The target was an archaeal DUF5817 domain-containing protein.

Target sequence: MYGIVICSMCGRARVIDLTSKSSSCPYCGNPEKTDKMVVVYRHRDQDNVRQALGQAAGFEKPDPKEEKAKKRRIEKADPYSTMIYKYEHATDLDEKMEILAKGLTKSKGTFTIEDVQEIVGEKNAEKYVAAMMDRCYIAEVRPGRYKSS

Starting minibinder: QFPEDMSQEEMVIAMRLLRRMMRRAMRAILAGRDVRENRFRLAVYRNFYREVAAIYERVRAAQ

The predicted pose of the binder on its target:
């Protein structure tokens, strides 16, 4: 049984064998006991756990038989319209929040709740801003002005 | 696939930790401390949070 843990000292994620009693962080040397660690992902297959860590670190798998490069260039020509398209076609709330955070920051630099309201509607704007801040998609860099990390 | 062997309690604990780590990384970024490293850390924590939270919500909705 293998798992992914977050080092309490340096904050780096690593794969460990959950049957071991303890391990030392290979990045900072911090020793920790396995039963004191919080596991954020586990699987019996070590290669599965390694792949999950690689995916979380931003390694993309190639998309076979798609011409995405051409679509990506067109989308970058008008980032605000691209953001609206992606937002409207996303079905997952977390995906919607990431789209808004990145898209509003890219098009406006910093943005306000009114900028979010124009996209998600007056009833939903406060909910979206609160959720995006709670999940760290955005930060308030000045009173009432937000930016993606 | 996702953490199929995790209990609901383990998922809540993991999400709580990941949220804390994301906030710590965001504060470091805003303070200008190790910005590139903390952006990488934030991305990793957020990706795991998204996956665990999605499974947690599916399990709750099935009840």
């Amino acid at each position: 049984m293998y798992g992914i843990v977050i080092c309490s000292m340096c904050g780096r994620a690593r794969v460990i064998d959950l049957t071991s009693k303890s391990s030392s962080c290979p990045y900072c040397g911090n020793p920790e006991k396995t039963d004191k660690m919080v596991v954020v992902y586990r699987h019996r297959d070590q290669d599965n756990v390694r792949q999950a860590l690689g995916q979380a670190a931003g390694f993309e798998k190639p998309d076979p038989k798609e011409e995405k490069a051409k679509k990506r260039r067109i989308e970058k020509a008008d980032p605000y319209s691209t953001m609206i398209y992606k937002y409207e076609h996303a079905t997952d709330l977390d995906e919607k929040m990431e789209i808004l955070a990145k898209g509003l920051t890219k098009s406006k630099g910093t943005f306000t709740i009114e900028d979010v309201q124009e996209i998600v509607g007056e009833k939903n704007a406060e909910k979206y801003v609160a959720a995006m801040m709670d999940r760290c998609y955005i930060a308030e860099v000045r009173p009432g002005r937000y930016k993606s990390s | 696939q996702f953490p199929e062997d995790m209990s609901q309690e383990e998922m809540v604990i993991a999400m709580r930790l990941l949220r804390r780590m994301m906030r710590r990384a965001m504060r470091a970024i805003l303070a200008g401390r190790d910005v590139r490293e903390n952006r990488f850390r934030l991305a990793v924590y957020r990706n795991f949070y998204r996956e665990v939270a999605a499974i947690y919500e599916r399990v709750r909705a099935a009840q």

All structures and effects described here are predictions from a structural model, plausible but not verified by experiment.

Within the binder, the I29S edit did not appreciably alter predicted affinity, so the starting design remained the reference. Binder Ile29, in helix 1, had no steady contact with the target, and serine only grazed target Ser149. Binder Leu30 and Arg39 picked up packing on that same residue, while binder Gln1 lost its backbone hydrogen bond to target Tyr41.

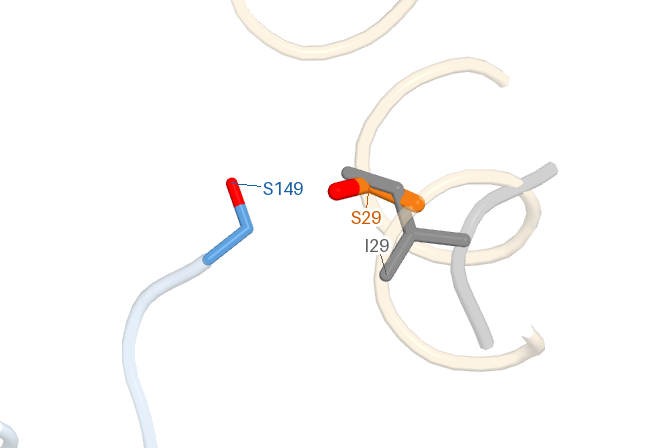
Binder edit I29S beside target Ser149, with the old side chain in gray, the new one in orange and the target in blue. Only one of the repeated predictions is pictured each time, with dashes for its possible hydrogen bonds; the text goes by what most predictions agree on, which may be fewer bonds.

For predicted binding, P3T was inconsequential. Pro3, in the binder's N-terminal loop, had rested against target Tyr41, whereas threonine just brushed target Arg42. Elsewhere, binder Phe40 gained a contact with target Phe59. The proline's packing appeared dispensable, and the reference stayed as it was.

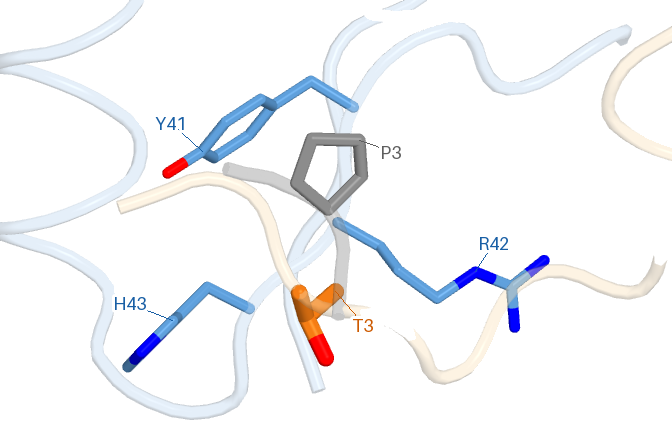
Binder edit P3T with target Tyr41, Arg42 and His43.

Predicted affinity for the L18I variant was compromised. Binder Leu18, in helix 1, had sat against target Val40, and with isoleucine the binder could not be placed on the target with confidence. Isoleucine is as large and hydrophobic as leucine but branches closer to the backbone, which may have suited the helix or the contact less well.

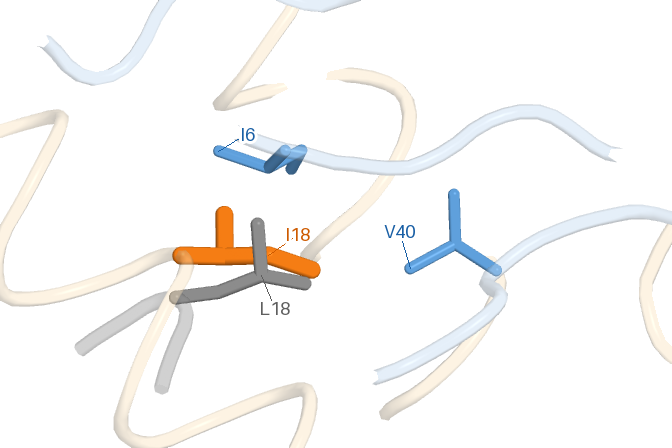
Binder edit L18I with target Ile6 and Val40.

Under L17H/E51I, the interface was predicted to become much stronger, and this variant became the reference. Binder Leu17 had touched target Ile6 and Val38, and histidine kept only Val38. In helix 2, binder Glu51 had lacked a steady partner, whereas isoleucine packed against target Tyr41. The binder's loop also changed its contacts, with Glu4 and Asp5 forming salt bridges to target Arg44. Offering a hydrophobic side chain to an aromatic ring was a plausible source of the gain, but the edits came together, so neither could be credited alone.

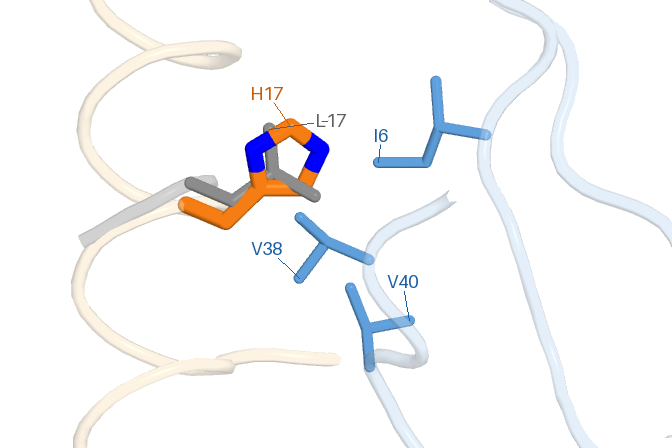
Binder edit L17H with target Ile6, Val38 and Val40.

The L18T edit decreased the binder's predicted affinity relative to this new reference. Threonine scarcely reached target Val40, which leucine had covered. Binder Phe48 traded target Tyr41 for Val40, and binder Glu4 lost its salt bridge. Threonine is smaller and more polar than leucine, but since isoleucine had also done worse, the beta branching they share was a possible common cause.

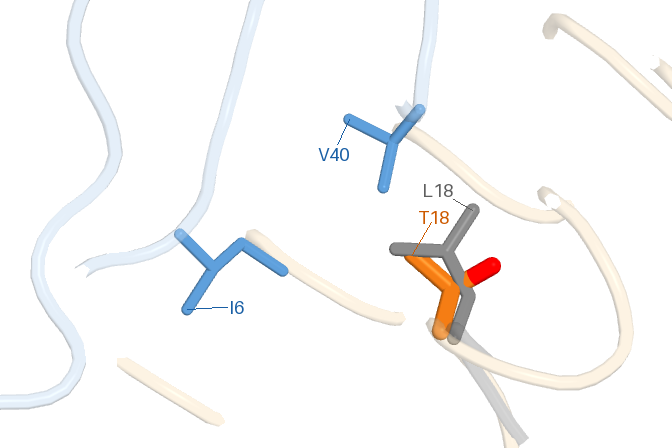
Binder edit L18T with target Ile6 and Val40.

For modelled binding, I29T/Y45N was very harmful. Binder Tyr45, in helix 2, had packed against target Ile6 and hydrogen-bonded to the backbone of target Gly11, and asparagine is probably too short to do both. Position 29 had no steady contact and had earlier tolerated serine, so suspicion fell on Y45N. That edit was not tested alone, however, and the variant had no reliable binding pose to inspect.

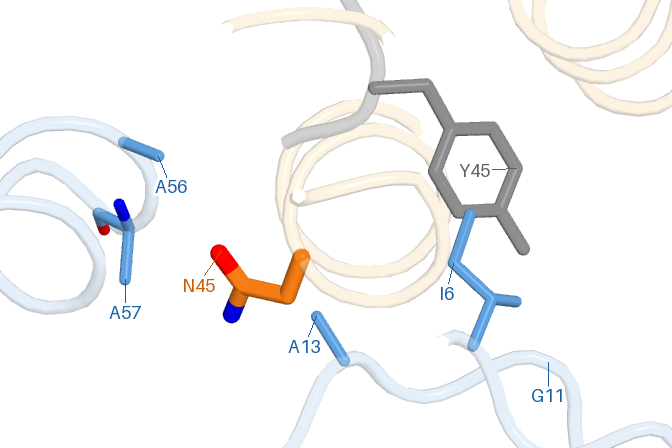
Binder edit Y45N, with the variant laid onto the reference pose, among target Ile6, Gly11, Ala13, Ala56 and Ala57.

Computed affinity for R23Y was essentially unaltered, and the edit was not kept. Binder Arg23, in helix 1, had formed a salt bridge with target Asp134, while tyrosine leaned on target Cys136 instead. Either the new packing offset the lost charge pair, or that pair had contributed little.

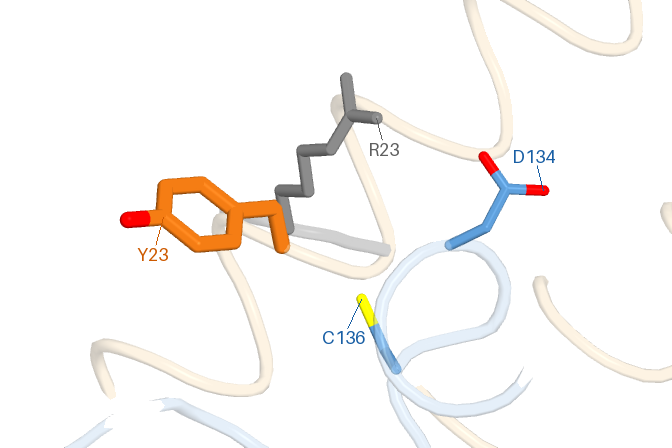
Binder edit R23Y with target Asp134 and Cys136.

Under E10D/I51S, the interface was expected to become weaker. Binder Glu10, in helix 1, had formed a salt bridge with target Arg42, which aspartate, equally charged but a methylene shorter, did not maintain. Serine at binder position 51 likewise gave up the isoleucine's packing on target Tyr41. Either loss could have accounted for the result.

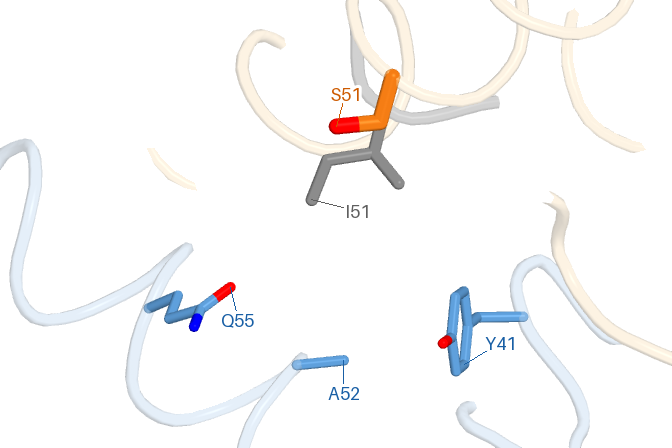
Binder edit I51S with target Tyr41, Ala52 and Gln55.

Within the binder, I51W lowered predicted affinity for the target. Tryptophan lay against target Tyr41 just as isoleucine had, so the contacts did not explain the drop. A broad, rigid ring may simply have fitted this spot less well than a compact aliphatic group.

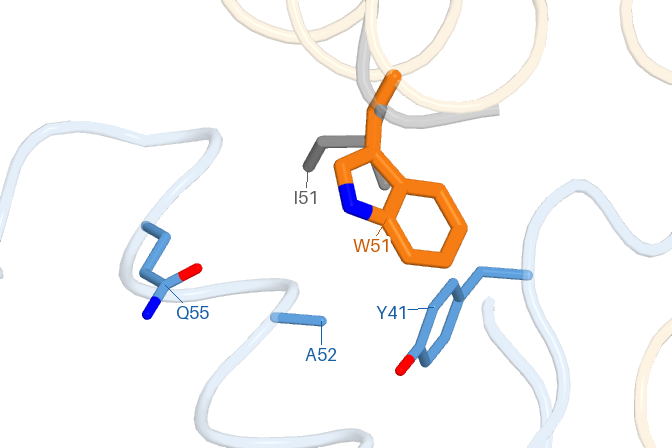
Binder edit I51W with target Tyr41, Ala52 and Gln55.

For binding to the target, R39H was predicted to be inconsequential. Binder Arg39, in helix 2, had only skimmed target Ser149, and histidine settled more fully against it. That serine ends the target chain shown, where extra contact seemed to be worth little. The reference kept its arginine.

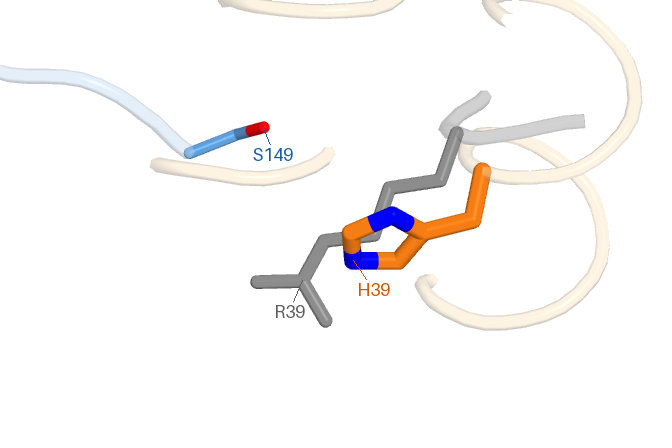
Binder edit R39H with target Ser149.

Modelled affinity for I51N was reduced. Asparagine is close to isoleucine in size but polar, and it kept only a glancing contact with target Tyr41. Binder Met6 also came off that ring, and binder Asp5 lost its contact with target His43 and its salt bridge to Arg44. New hydrogen bonds from binder Arg24 to the backbone of target Ser8 and Met9 evidently did not compensate. Together with I51W, this suggested that both shape and hydrophobicity mattered at position 51.

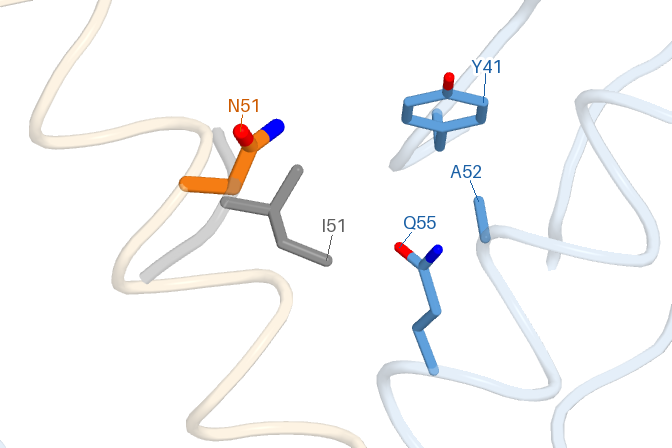
Binder edit I51N with target Tyr41, Ala52 and Gln55.

Under F40R/R41K, the predicted interface became neither stronger nor weaker, and neither edit was carried forward. Binder Phe40 had made slight contact with target Ala57, and arginine found no steady partner. Lysine at binder position 41 reproduced the arginine's hydrogen bond to the backbone of target Cys10 and its packing on Gly11. Binder Glu4 lost its salt bridge to target Arg44 at no apparent net cost.

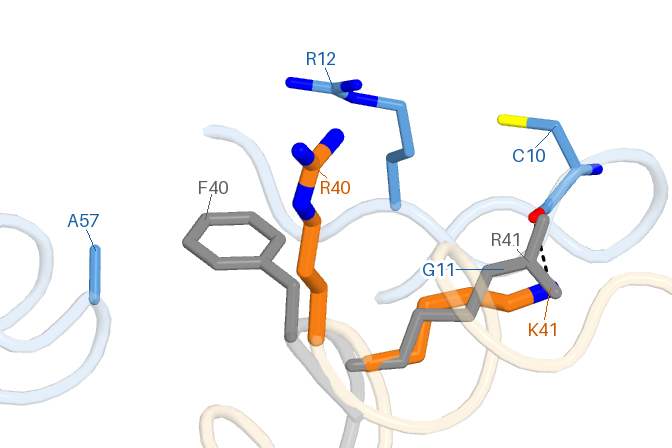
Binder edits F40R/R41K with target Cys10, Gly11, Arg12 and Ala57.

The Y45E/F48K edits sharply decreased the binder's predicted affinity. Binder Phe48 had occupied a hydrophobic patch formed by target Ile4, Tyr41, Ala52, Leu53 and Ala56. The variant adopted a different pose, in which its Lys48 lay against target Val40 and its Glu45 kept none of the tyrosine's contacts. Burying charges against nonpolar surface is costly, which probably disfavored the original pose, although the share of each edit was unknown.

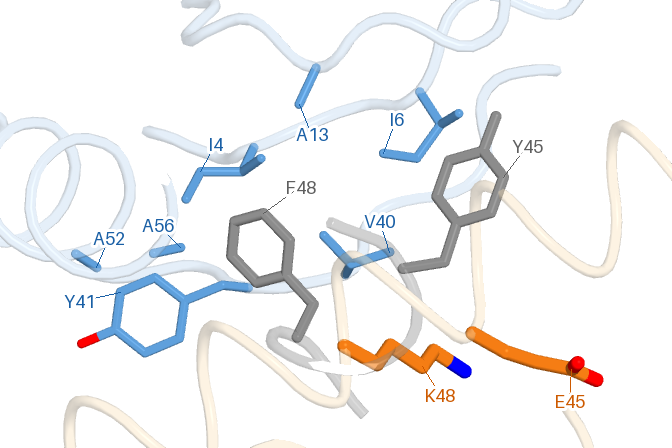
Binder edits Y45E/F48K with target Ile4, Ile6, Val40, Tyr41, Ala52 and Ala56.

For computed binding, E4R/Y49S was harmful. Binder Glu4 had paired with target Arg44, and the like-charged arginine made no steady contact. Serine at binder position 49 lost the tyrosine's packing on target Arg135. The pose also shifted, taking binder Met22 and Met26 off target Cys136 and breaking the salt bridge from binder Arg19 to target Asp134. The damage could not be assigned to one edit.

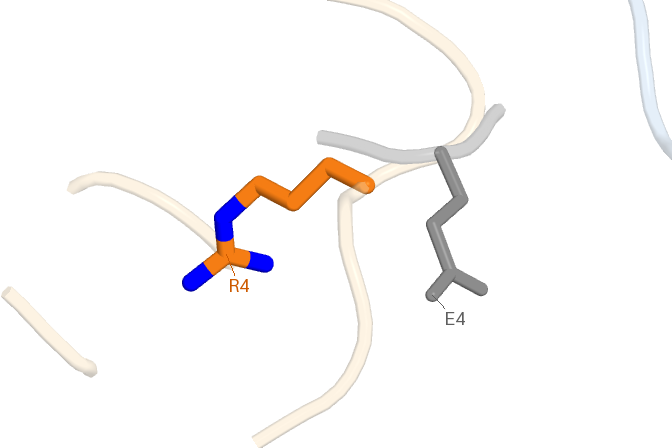
Binder edit E4R, with the old binder laid onto the new pose and no target residue near enough to draw.

Predicted affinity for F48L was greatly improved, and this variant became the reference. Leucine kept the contacts with target Ile4 and Ala56 but gave up those with Tyr41, Ala52 and Leu53. The salt bridges from binder Glu4 and Arg19 also disappeared, as did the packing of binder Tyr49 on target Arg135, so the contacts alone did not explain the gain. Perhaps the phenyl ring had been too bulky, and leucine let helix 2 sit more comfortably while keeping the site nonpolar, as lysine had not.

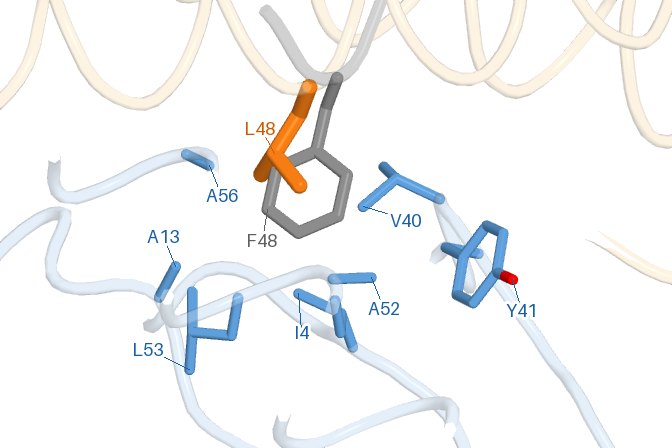
Binder edit F48L with target Ile4, Tyr41, Ala52, Leu53 and Ala56.

Under R41K alone, the modelled interface was about as strong as before, and the reference did not change. Lysine again preserved the hydrogen bond to the backbone of target Cys10 and the contact with Gly11, while binder Tyr49 returned to target Arg135. Either long, positively charged side chain seemed able to serve here.

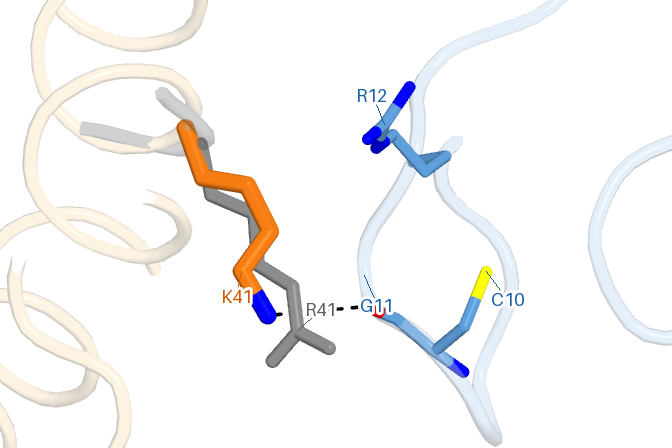
Binder edit R41K with target Cys10, Gly11 and Arg12.

Made on the current reference, P3T left the binder's predicted affinity about the same and was not kept. Binder Pro3 had no steady contact in this background, and threonine only lightly touched target Tyr41 and His43. Binder Tyr49 again regained target Arg135 without a clear benefit.

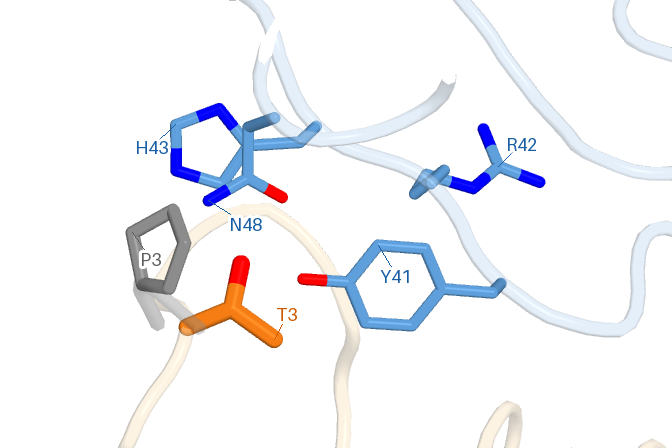
Binder edit P3T with target Tyr41, Arg42, His43 and Asn48.

For predicted binding, E4A was beneficial, and the variant became the reference. Binder Glu4 had been without a steady partner since F48L, whereas alanine tucked against target Tyr41. Binder Phe2 gained packing on target Gln51 and Gln55, and the backbone of binder Pro3 hydrogen-bonded to target Tyr41, although binder Ile51 left that ring. Replacing an unpaired charge with a methyl group probably let the loop lie closer to the target.

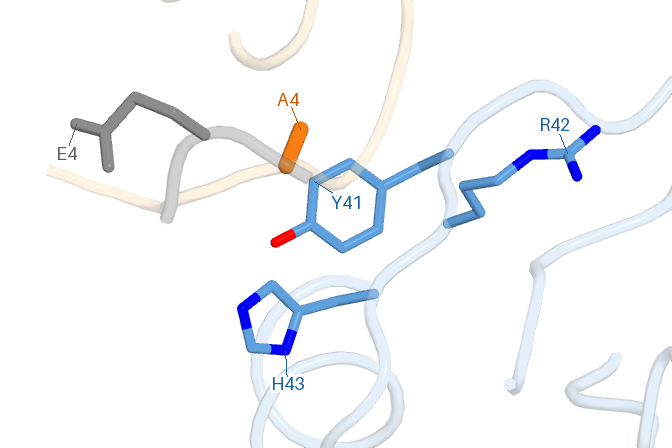
Binder edit E4A with target Tyr41, Arg42 and His43.

Expected affinity for D5Q was compromised. Glutamine kept binder Asp5's hydrogen bonds to the backbone of target Arg42 and Arg44, but lost the salt bridge with Arg44 and the contact with target Met1. Binder Phe2 also came away from target Tyr41, Ala52 and Gln55, while binder Ile51 returned to Tyr41. The short, charged aspartate may have held the whole loop in position.

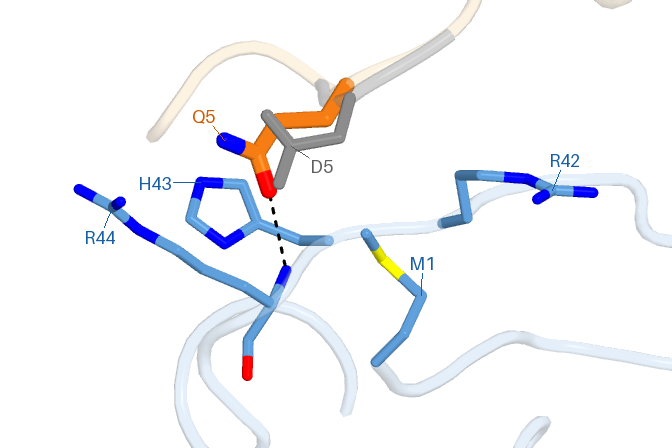
Binder edit D5Q with target Met1, Arg42, His43 and Arg44.

The best design overall carried E4A/L17H/F48L/E51I. It was predicted to bind far better than the starting design, and its interface was modelled with confidence.

Final sequence: QFPADMSQEEMVIAMRHLRRMMRRAMRAILAGRDVRENRFRLAVYRNLYRIVAAIYERVRAAQ

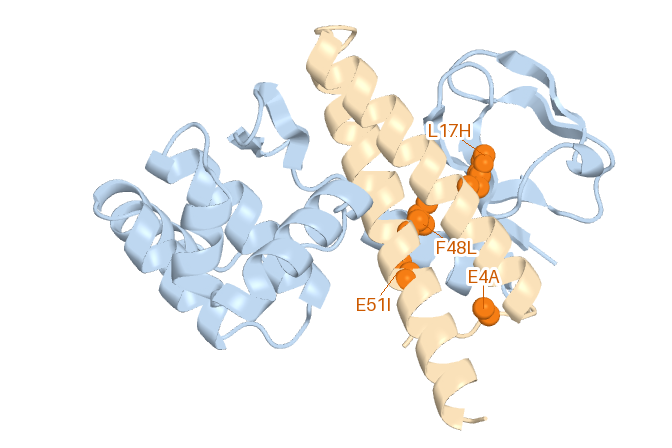
The whole final complex, with the target in pale blue, the binder in pale orange and the side chains that differ from the start as orange spheres.

Taken together, the predictions favored a binder that met the target's hydrophobic surface with well-fitted, mostly nonpolar side chains. The clearest preference was for leucine over phenylalanine at binder position 48, against target Ile4 and Ala56. Binder position 18 favored leucine over beta-branched residues against target Val40. Binder position 51 favored isoleucine over tryptophan or asparagine beside target Tyr41, and in the final design it rested on target Ala52. Binder Tyr45, linking target Ile6 and the Gly11 backbone, also looked worth keeping, although it was only ever changed alongside another residue.

Around that core, the predictions favored a small, uncharged alanine at binder position 4 against target Tyr41, and an aspartate at position 5 facing target Arg44. Less direct evidence supported a full-length glutamate at binder position 10 to reach target Arg42. Binder positions 3, 23, 29, 39, 40 and 41 each tolerated a substitution. The variants to avoid, by these predictions, were those that put charged or small polar residues into the hydrophobic core, added bulk at position 51, or removed the salt bridges from binder Asp5 and Glu10.